Researcher: The surface this nanobody comes to cover on CopZ, a copper chaperone from Prosthecobacter, spans several strands, a helix and a loop, and mixes charged side chains with hydrophobic ones.

The target sequence is: MKYLLLSTLWLAGPCLAAEPSFVYQGEVAGLFCSACSAHVKSSLMTIKGVKEVKIKMAPEGQLPKLTLIATTDQLTREDAVRALGDKAKSFDVRTLNLVSPTKMPPVRP

The starting nanobody is: QVQLQESGGGLVQAGGSLRLSCAASGSSISGYTMDWDRQAPGKQRELVATIFSVGVTIYADSVKGRFTISRDNAKNTVYLQMNSLKPEDTAVYYCNASLRRGYDDPGDYWGQGTQVTVSS

In silico complex, binder last:
């Protein structure tokens, strides 16, 4: 009985494993080198619920673009500033806005 | 460790379509964020499209609605479907792979690029 329950119960609810993904976009001032962007990316990855961070250097006259994927729609610019800690003195997260609440639908056979 | 090779570029008339491929070798791309960037003569390289490891996609405004990025992790390949091409899409297109977590591994890998030329 016990070993049958372990095997069969997991087949009954695979869709419960799906996680929502929320997309944020923003701008970061003060980035002048690729090594600097890697440090900012690494710091932002420490925020609870953040799954992926991408920073793209922008053409001259534009700020680098920050894209962040998270499991929550409650992230704020202040959360990013807090994660940067002392680096926030040099790297200013100017904006961080929820752009599109993207959810990956669970597989529903 | 990851080697990227772009293909599928060429000459096409305005309004036409092309499909670019980025074949990866050396490691699986399933954990990587994958980009297509482009660089026109005399211009800086710009982001065209991103597909994250979780499947979320992002596009530059200039290509949104016309271009589609996709990935096939079983074939270790990323695609860029380019429809309704315009002369301003003329550029060398580069594939990029970067680690999704962004920890101390620098993880950025680039291909050699493939030329896309759109004539009117």
């Amino acid at each position: 009985m016990k070993y049958l329950l372990l095997s069969t119960l997991w087949l009954a609810g695979p869709c419960l494993a799906a996680e929502p993904s929320f997309v944020y976009q923003g701008e970061v001032a003060g980035l002048f080198c690729s090594a600097c962007s890697a440090h900012v990316k690494s710091s932002l990855m420490t925020i609870k619920g953040v799954k992926e961070v991408k920073i793209k250097m922008a053409p001259e006259g534009q700020l680098p673009k920050l894209t962040l994927i998270a499991t929550t729609d409650q992230l704020t610019r202040e959360d990013a500033v807090r994660a940067l800690g002392d680096k926030a003195k040099s790297f200013d997260v100017r904006t961080l806005n929820l752009v599109s609440p993207t959810k990956m639908p669970p597989v529903r056979p | 460790q990851v080697q990227l090779q772009e293909s599928g570029g060429g000459l096409v008339q305005a309004g036409g379509s092309l499909r670019l491929s980025c074949a990866a070798s050396g490691s699986s791309i399933s954990g990587y964020t994958m980009d297509w960037d482009r660089q026109a003569p005399g211009k800086q390289r710009e982001l065209v499209a991103t597909i994250f490891s979780v499947g979320v996609t992002i596009y530059a405004d200039s290509v949104k609605g016309r271009f589609t990025i996709s990935r096939d992790n079983a074939k270790n390949t990323v695609y860029l479907q380019m429809n309704s091409l315009k002369p301003e899409d003329t550029a060398v297109y580069y594939c990029n792979a970067s680690l999704r977590r962004g920890y101390d591994d620098p993880g950025d890998y680039w291909g050699q690029g493939t030329q896309v030329t759109v004539s009117s």

Modeller: All structures and binding outcomes here are computed predictions, with no experimental measurement behind them. Numbering is sequential along each chain, not by an antibody scheme. The starting design, our first incumbent, has no reliable pose on the target.

Researcher: Does F52N+S98F, in CDR2 and CDR3, leave affinity intact?

Modeller: No, predicted affinity drops. The variant moves an aromatic ring from one loop to another, but neither design docks convincingly, so contacts cannot explain the decline.

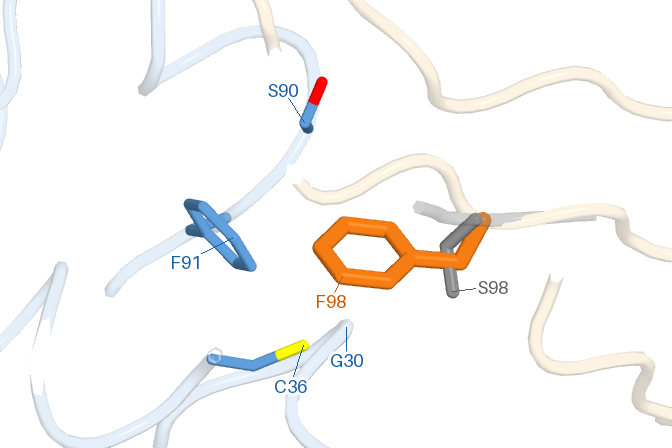
S98F near target Cys36 and Phe91, with the old binder overlaid on the new pose, the old side chain gray, the new one orange and target residues blue. In every panel, a dashed line is a polar contact in that particular model; the description keeps to bonds found in a majority of the models.

Researcher: Would D35Y+S53H, in CDR1 and CDR2, be worth keeping?

Modeller: No, predicted binding declines. Two small polar side chains become rings, and the pose stays too uncertain to blame either.

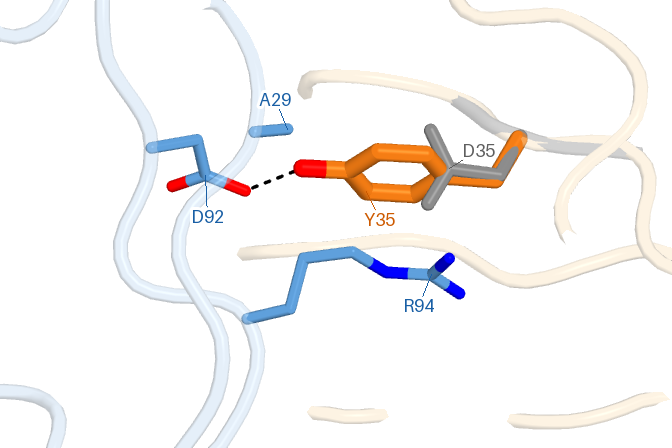
D35Y near target Asp92 and Arg94, with the old binder overlaid on the new pose.

Researcher: How would you characterise the impact of F52L on the bound state?

Modeller: The modelled bound state is destabilised. Leucine is hydrophobic but lacks the broad ring, which may matter, though there is still no trustworthy pose to confirm it.

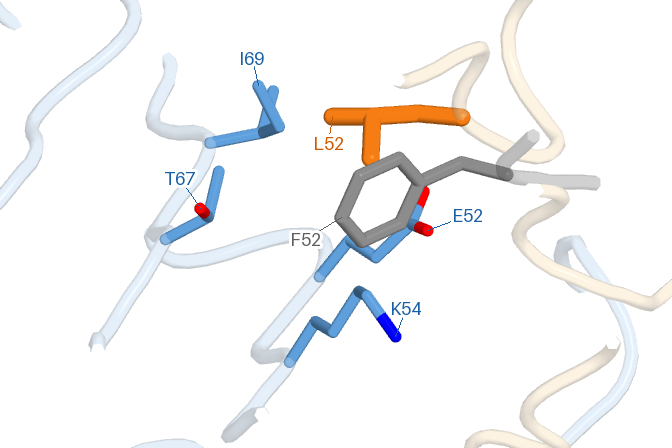
F52L with target Glu52, Lys54, Thr67 and Ile69.

Researcher: How does R100A, in CDR3, affect the thermodynamic favourability of binding?

Modeller: It goes up greatly in the prediction, making this the incumbent. A credible pose appears, with binder Ala100 against target Glu52 and its backbone hydrogen-bonded to that of target Val53. Arginine might seem the natural partner for glutamate, but a small side chain probably lets the backbones approach.

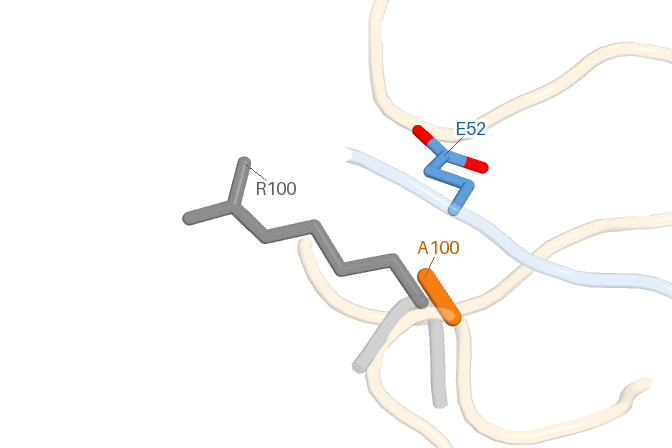
R100A beside target Glu52.

Researcher: What happens to affinity with T33I+V56I, in CDR1 and CDR2?

Modeller: Predicted affinity rises, and both mutations carry forward. Binder Thr33 gives up a hydrogen bond to target Glu52, and Ile33 lies against target Lys54, whose long carbon stem can suit a hydrophobic neighbour. Binder Val56 only grazes target Ser21, Val23 and Ile69, whereas Ile56 rests on the latter two. Either change could be responsible.

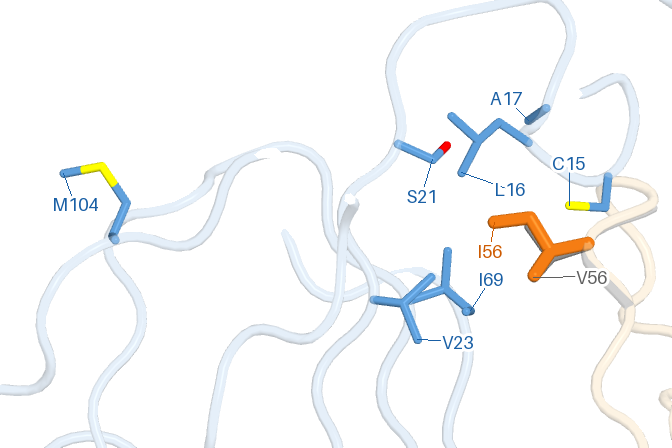
V56I with target Ser21, Val23 and Ile69.

Researcher: Would D35G disrupt binding?

Modeller: Yes, predicted binding is disrupted. Binder Asp35 forms salt bridges with target Lys54 and Lys56, while glycine makes no lasting contact. Binder Asn96 also loses its hydrogen bond to Lys54. The paired lysines appear to need that negative charge.

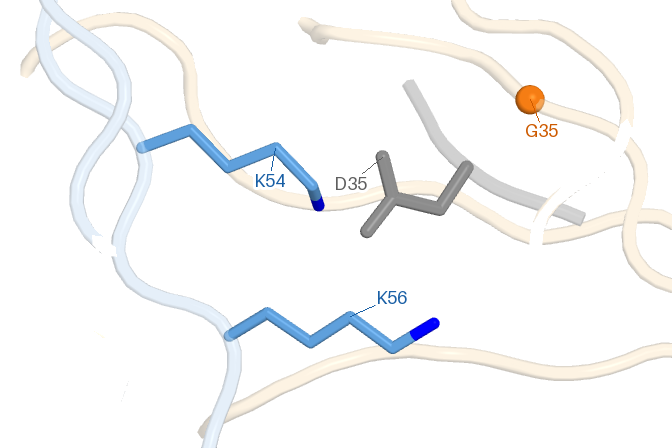
D35G with target Lys54 and Lys56.

Researcher: Does A100L preserve affinity?

Modeller: No, computed affinity drops. Leucine still touches target Glu52, but the backbone bond to target Val53 disappears, as does the bond from binder Arg101 to the backbone of target Lys51. The extra bulk seems to hold CDR3 off the strand.

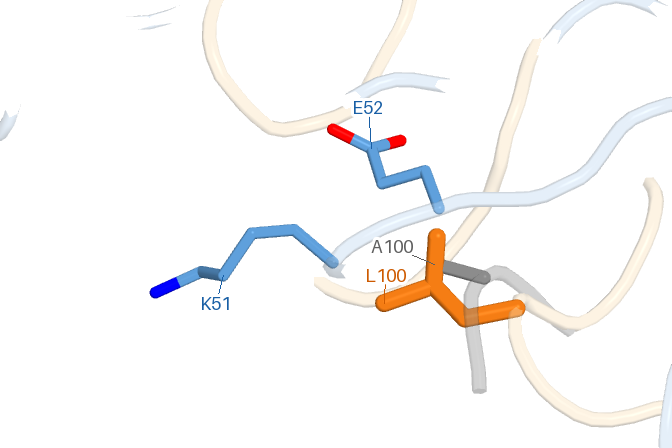
A100L with target Lys51 and Glu52.

Researcher: If S98R were adopted, would it be worth keeping?

Modeller: No, predicted binding declines sharply. Binder Ser98 hydrogen-bonds to target Lys54, and with arginine there the complex has no dependable pose. A long positive side chain beside that lysine plausibly brings both crowding and repulsion.

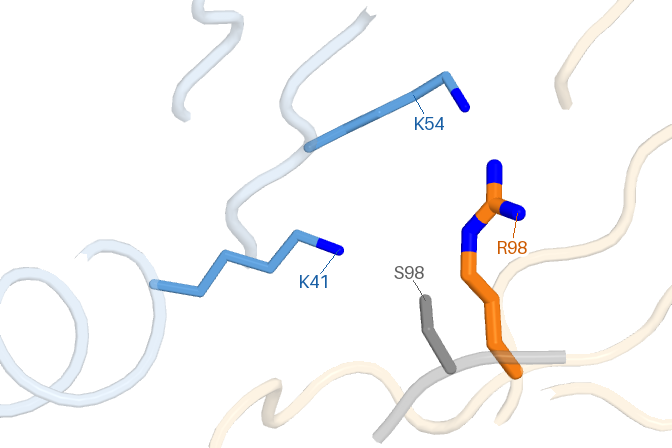
S98R with target Lys41 and Lys54.

Researcher: What does M34F+S98A, in CDR1 and CDR3, do to the bound state?

Modeller: It is predicted to be stabilised, and this becomes the incumbent. Binder Ala98 nestles against target Lys54 in place of serine's hydrogen bond, while neither Met34 nor Phe34 of the binder holds a steady target contact. Binder Gln44 and Arg45 now reach target Gln62, and binder Phe52 trades target Lys54 for Val23. Binder Leu47 and Val54 lose their packing on target Lys56 and Glu52, respectively. The gain cannot be assigned to one mutation, but the serine's bond looks dispensable.

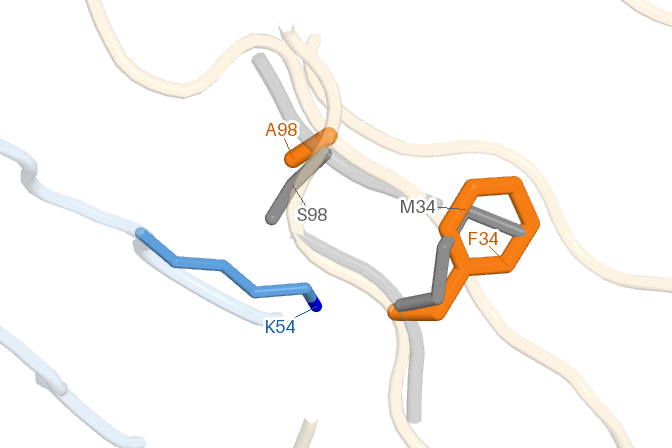
S98A and M34F with target Lys54, the old binder overlaid on the new pose.

Researcher: How is the favourability of binding affected by F52W+V54R, both in CDR2?

Modeller: It goes down steeply in the model. Binder Trp52 keeps phenylalanine's contacts with target Glu52, Thr67, Leu68 and Ile69 but loses Val23. Binder Arg54 keeps valine's backbone bond to Glu52 and adds packing there. Further away, binder Asp35 loses its salt bridge to target Lys54, binder Ala100 its backbone bond, and binder Arg101 its contact with target Met45. Added bulk in CDR2 may unseat the other loops, though either mutation could be the cause.

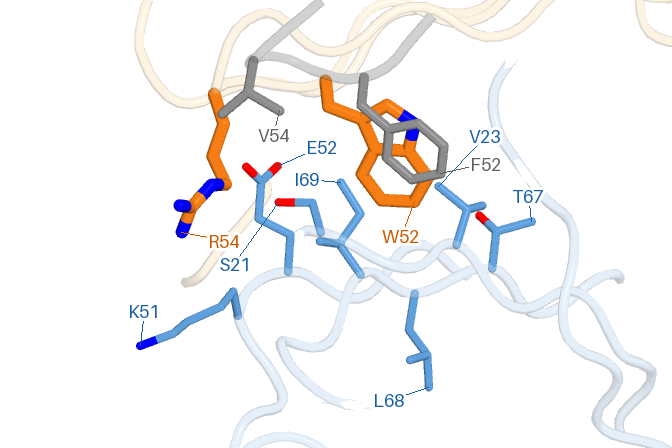
F52W and V54R with target Val23, Glu52, Thr67, Leu68 and Ile69.

Researcher: What happens to affinity when I33T+A100R restores two starting residues?

Modeller: Predicted affinity falls a long way. Binder Thr33 still touches target Lys54 and binder Arg100 still touches target Glu52, but the backbone bond to target Val53 is gone. The pose shifts, the contacts with target Gln62 vanish, and binder Phe52 slips from Val23 back to Lys54. Given the earlier effect of R100A alone, arginine is the likelier cause, though threonine may contribute.

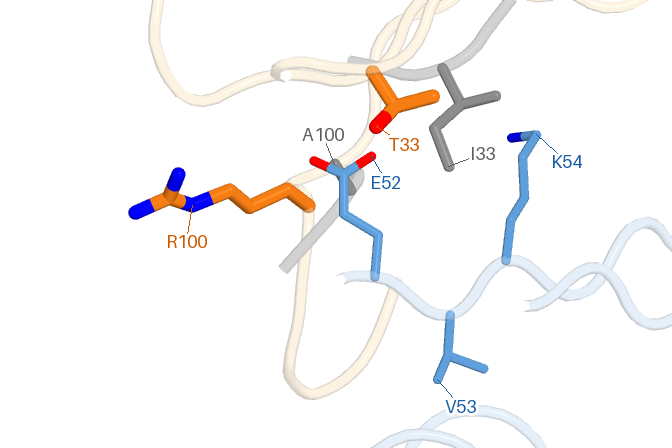
A100R and I33T with target Glu52, Val53 and Lys54.

Researcher: Would L99R+D104P, both in CDR3, disrupt binding?

Modeller: No, it enhances predicted binding and becomes the incumbent. Binder Arg99 makes the same backbone bond to target Lys41 as leucine, and neither Asp104 nor Pro104 steadily engages the target. The gains lie elsewhere: binder Asp105 settles against Ala38 and Lys41 on the target helix, and binder Val54 regains its packing on target Glu52. Proline may stiffen the loop helpfully, but its effect is not separated from arginine's.

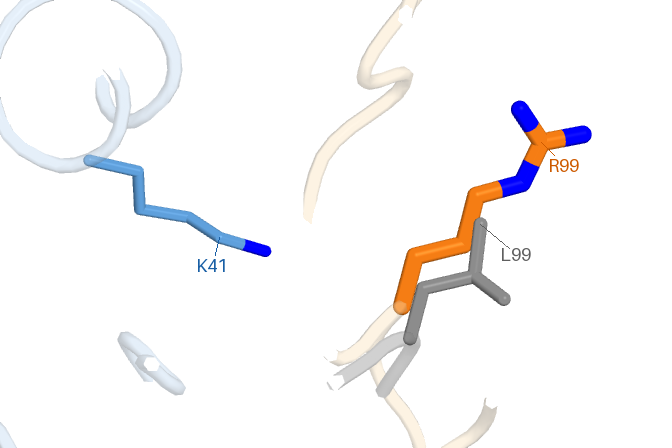
L99R with target Lys41.

Researcher: Is affinity intact with F34E+D108V, in CDR1 and CDR3?

Modeller: No, predicted affinity drops heavily, and no reliable pose remains. In the incumbent, binder Asp108 hydrogen-bonds to target Ser34 and the backbone of Met57, and lies against Lys56 and Met57. Valine's side chain cannot form such bonds. Binder Phe34 only brushes target Lys54, but this position usually faces the nanobody core, where glutamate could disturb the fold. Both explanations are plausible.

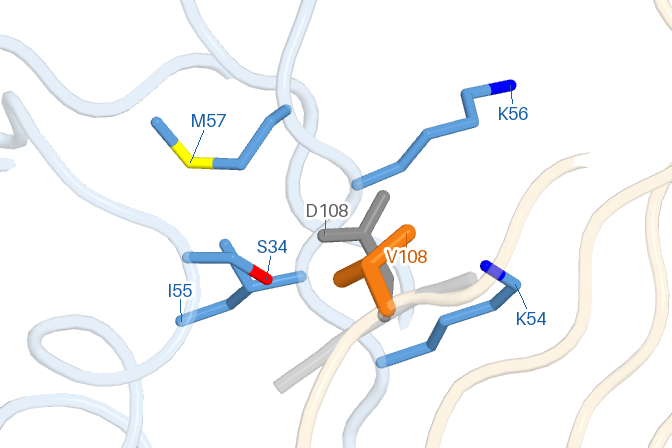
D108V with target Ser34, Lys56 and Met57, the variant overlaid on the earlier design's pose.

Researcher: Would P106F, in CDR3, be worth adopting?

Modeller: Not especially; predicted binding barely changes, so the incumbent stays. Proline and phenylalanine both merely skim target Ser34 and Ala35, so the larger ring apparently finds little to bury itself against.

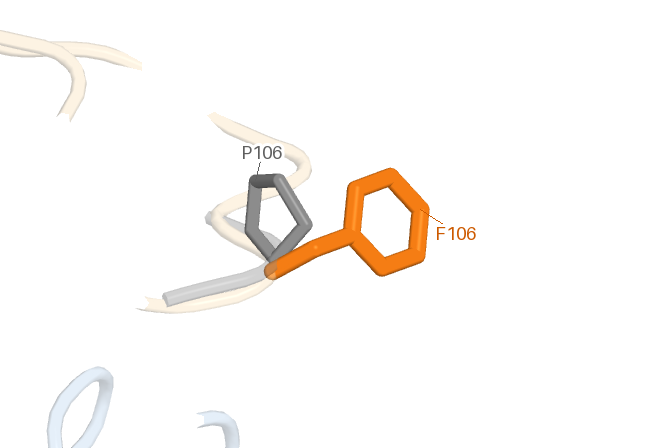
P106F, with no target residue close enough to be drawn.

Researcher: What is the impact of I56V+D108E on the bound state?

Modeller: The computed bound state is destabilised. Binder Ile56 by now only grazes the target, and Val56 does rest on target Ile69. Binder Glu108 retains the contacts with target Lys56 and Met57 but loses both hydrogen bonds to Ser34. Binder Asp35 and Asp37 also lose packing on Lys56, and binder Arg45 its bond to target Gln62. This suggests aspartate's length matters as well as its charge, although I56V may share the cost.

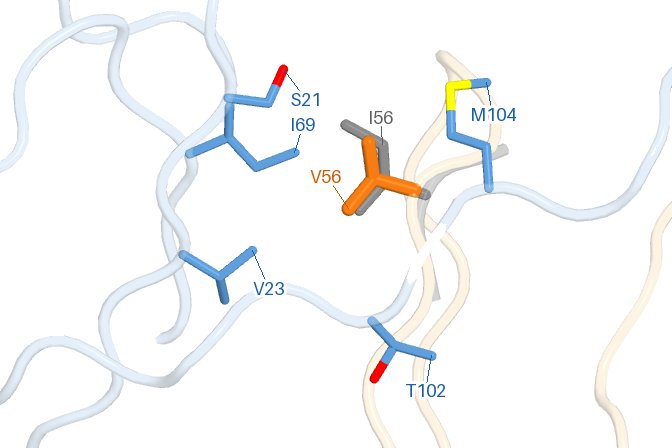
I56V with target Ser21, Val23 and Ile69.

Researcher: How does A100V+D105G affect the favourability of binding?

Modeller: It goes down markedly in the prediction. Binder Val100 touches target Glu52 but lacks the backbone bond to Val53. Binder Gly105 gives up aspartate's salt bridge with target Lys41 and its contact with Ala38. The pose shifts: binder Gln44 moves from target Gln62 to Pro59, binder Ile56 meets target Ile69, and binder Asp35 and Asp37 lose packing on target Lys54 and Lys56, respectively. Each mutation appears to remove an anchor, and their shares are unknown.

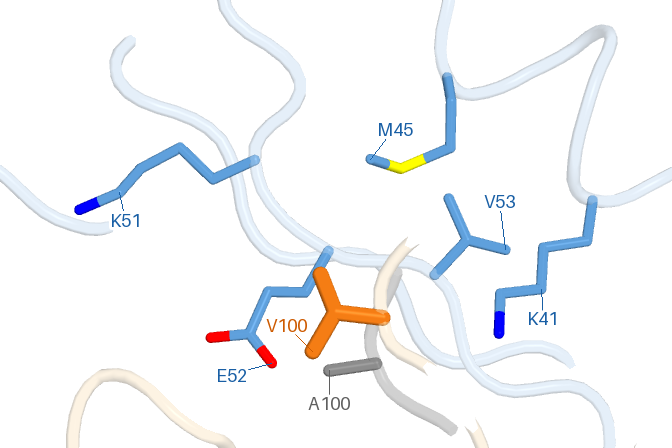
A100V with target Lys51, Glu52 and Val53.

Researcher: Which design is best overall?

Modeller: The one carrying T33I+M34F+V56I+S98A+L99R+R100A+D104P. It has a confidently modelled interface and far better predicted binding than the start.

Its sequence is: QVQLQESGGGLVQAGGSLRLSCAASGSSISGYIFDWDRQAPGKQRELVATIFSVGITIYADSVKGRFTISRDNAKNTVYLQMNSLKPEDTAVYYCNAARARGYPDPGDYWGQGTQVTVSS

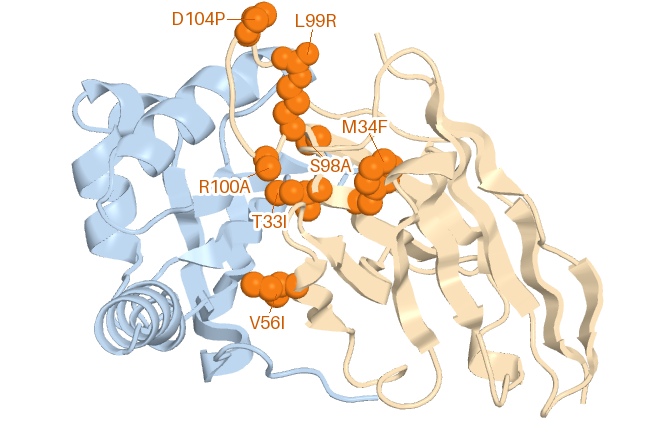
The final complex, with the target pale blue, the binder pale orange and side chains that differ from the start as orange spheres.

Researcher: What does this target want from a binder?

Modeller: The predictions favour a close backbone approach to the target strand around Glu52 and Val53. Alanine at binder position 100 allows it, whereas valine, leucine and arginine all lack the bond to Val53. Binder Ser53, Val54 and Arg101 add hydrogen bonds along that strand.

They also favour acidic partners for the target's lysines: binder Asp35 and Asp37 at Lys56, and Asp105 at Lys41. Binder Asp108 links target Ser34 and Met57. Around target Lys54, binder Ile33, Asn96 and a small residue at 98 fit well. Binder Phe52 covers the patch around target Val23 and Ile69, while framework Gln44, Arg45 and Trp110 hold the target loop from Met57 to Gln62.

The changes to avoid, on these predictions, are bulk at binder positions 98 and 100, loss of the contacting aspartates and, more tentatively, replacing Phe52 or enlarging CDR2 side chains.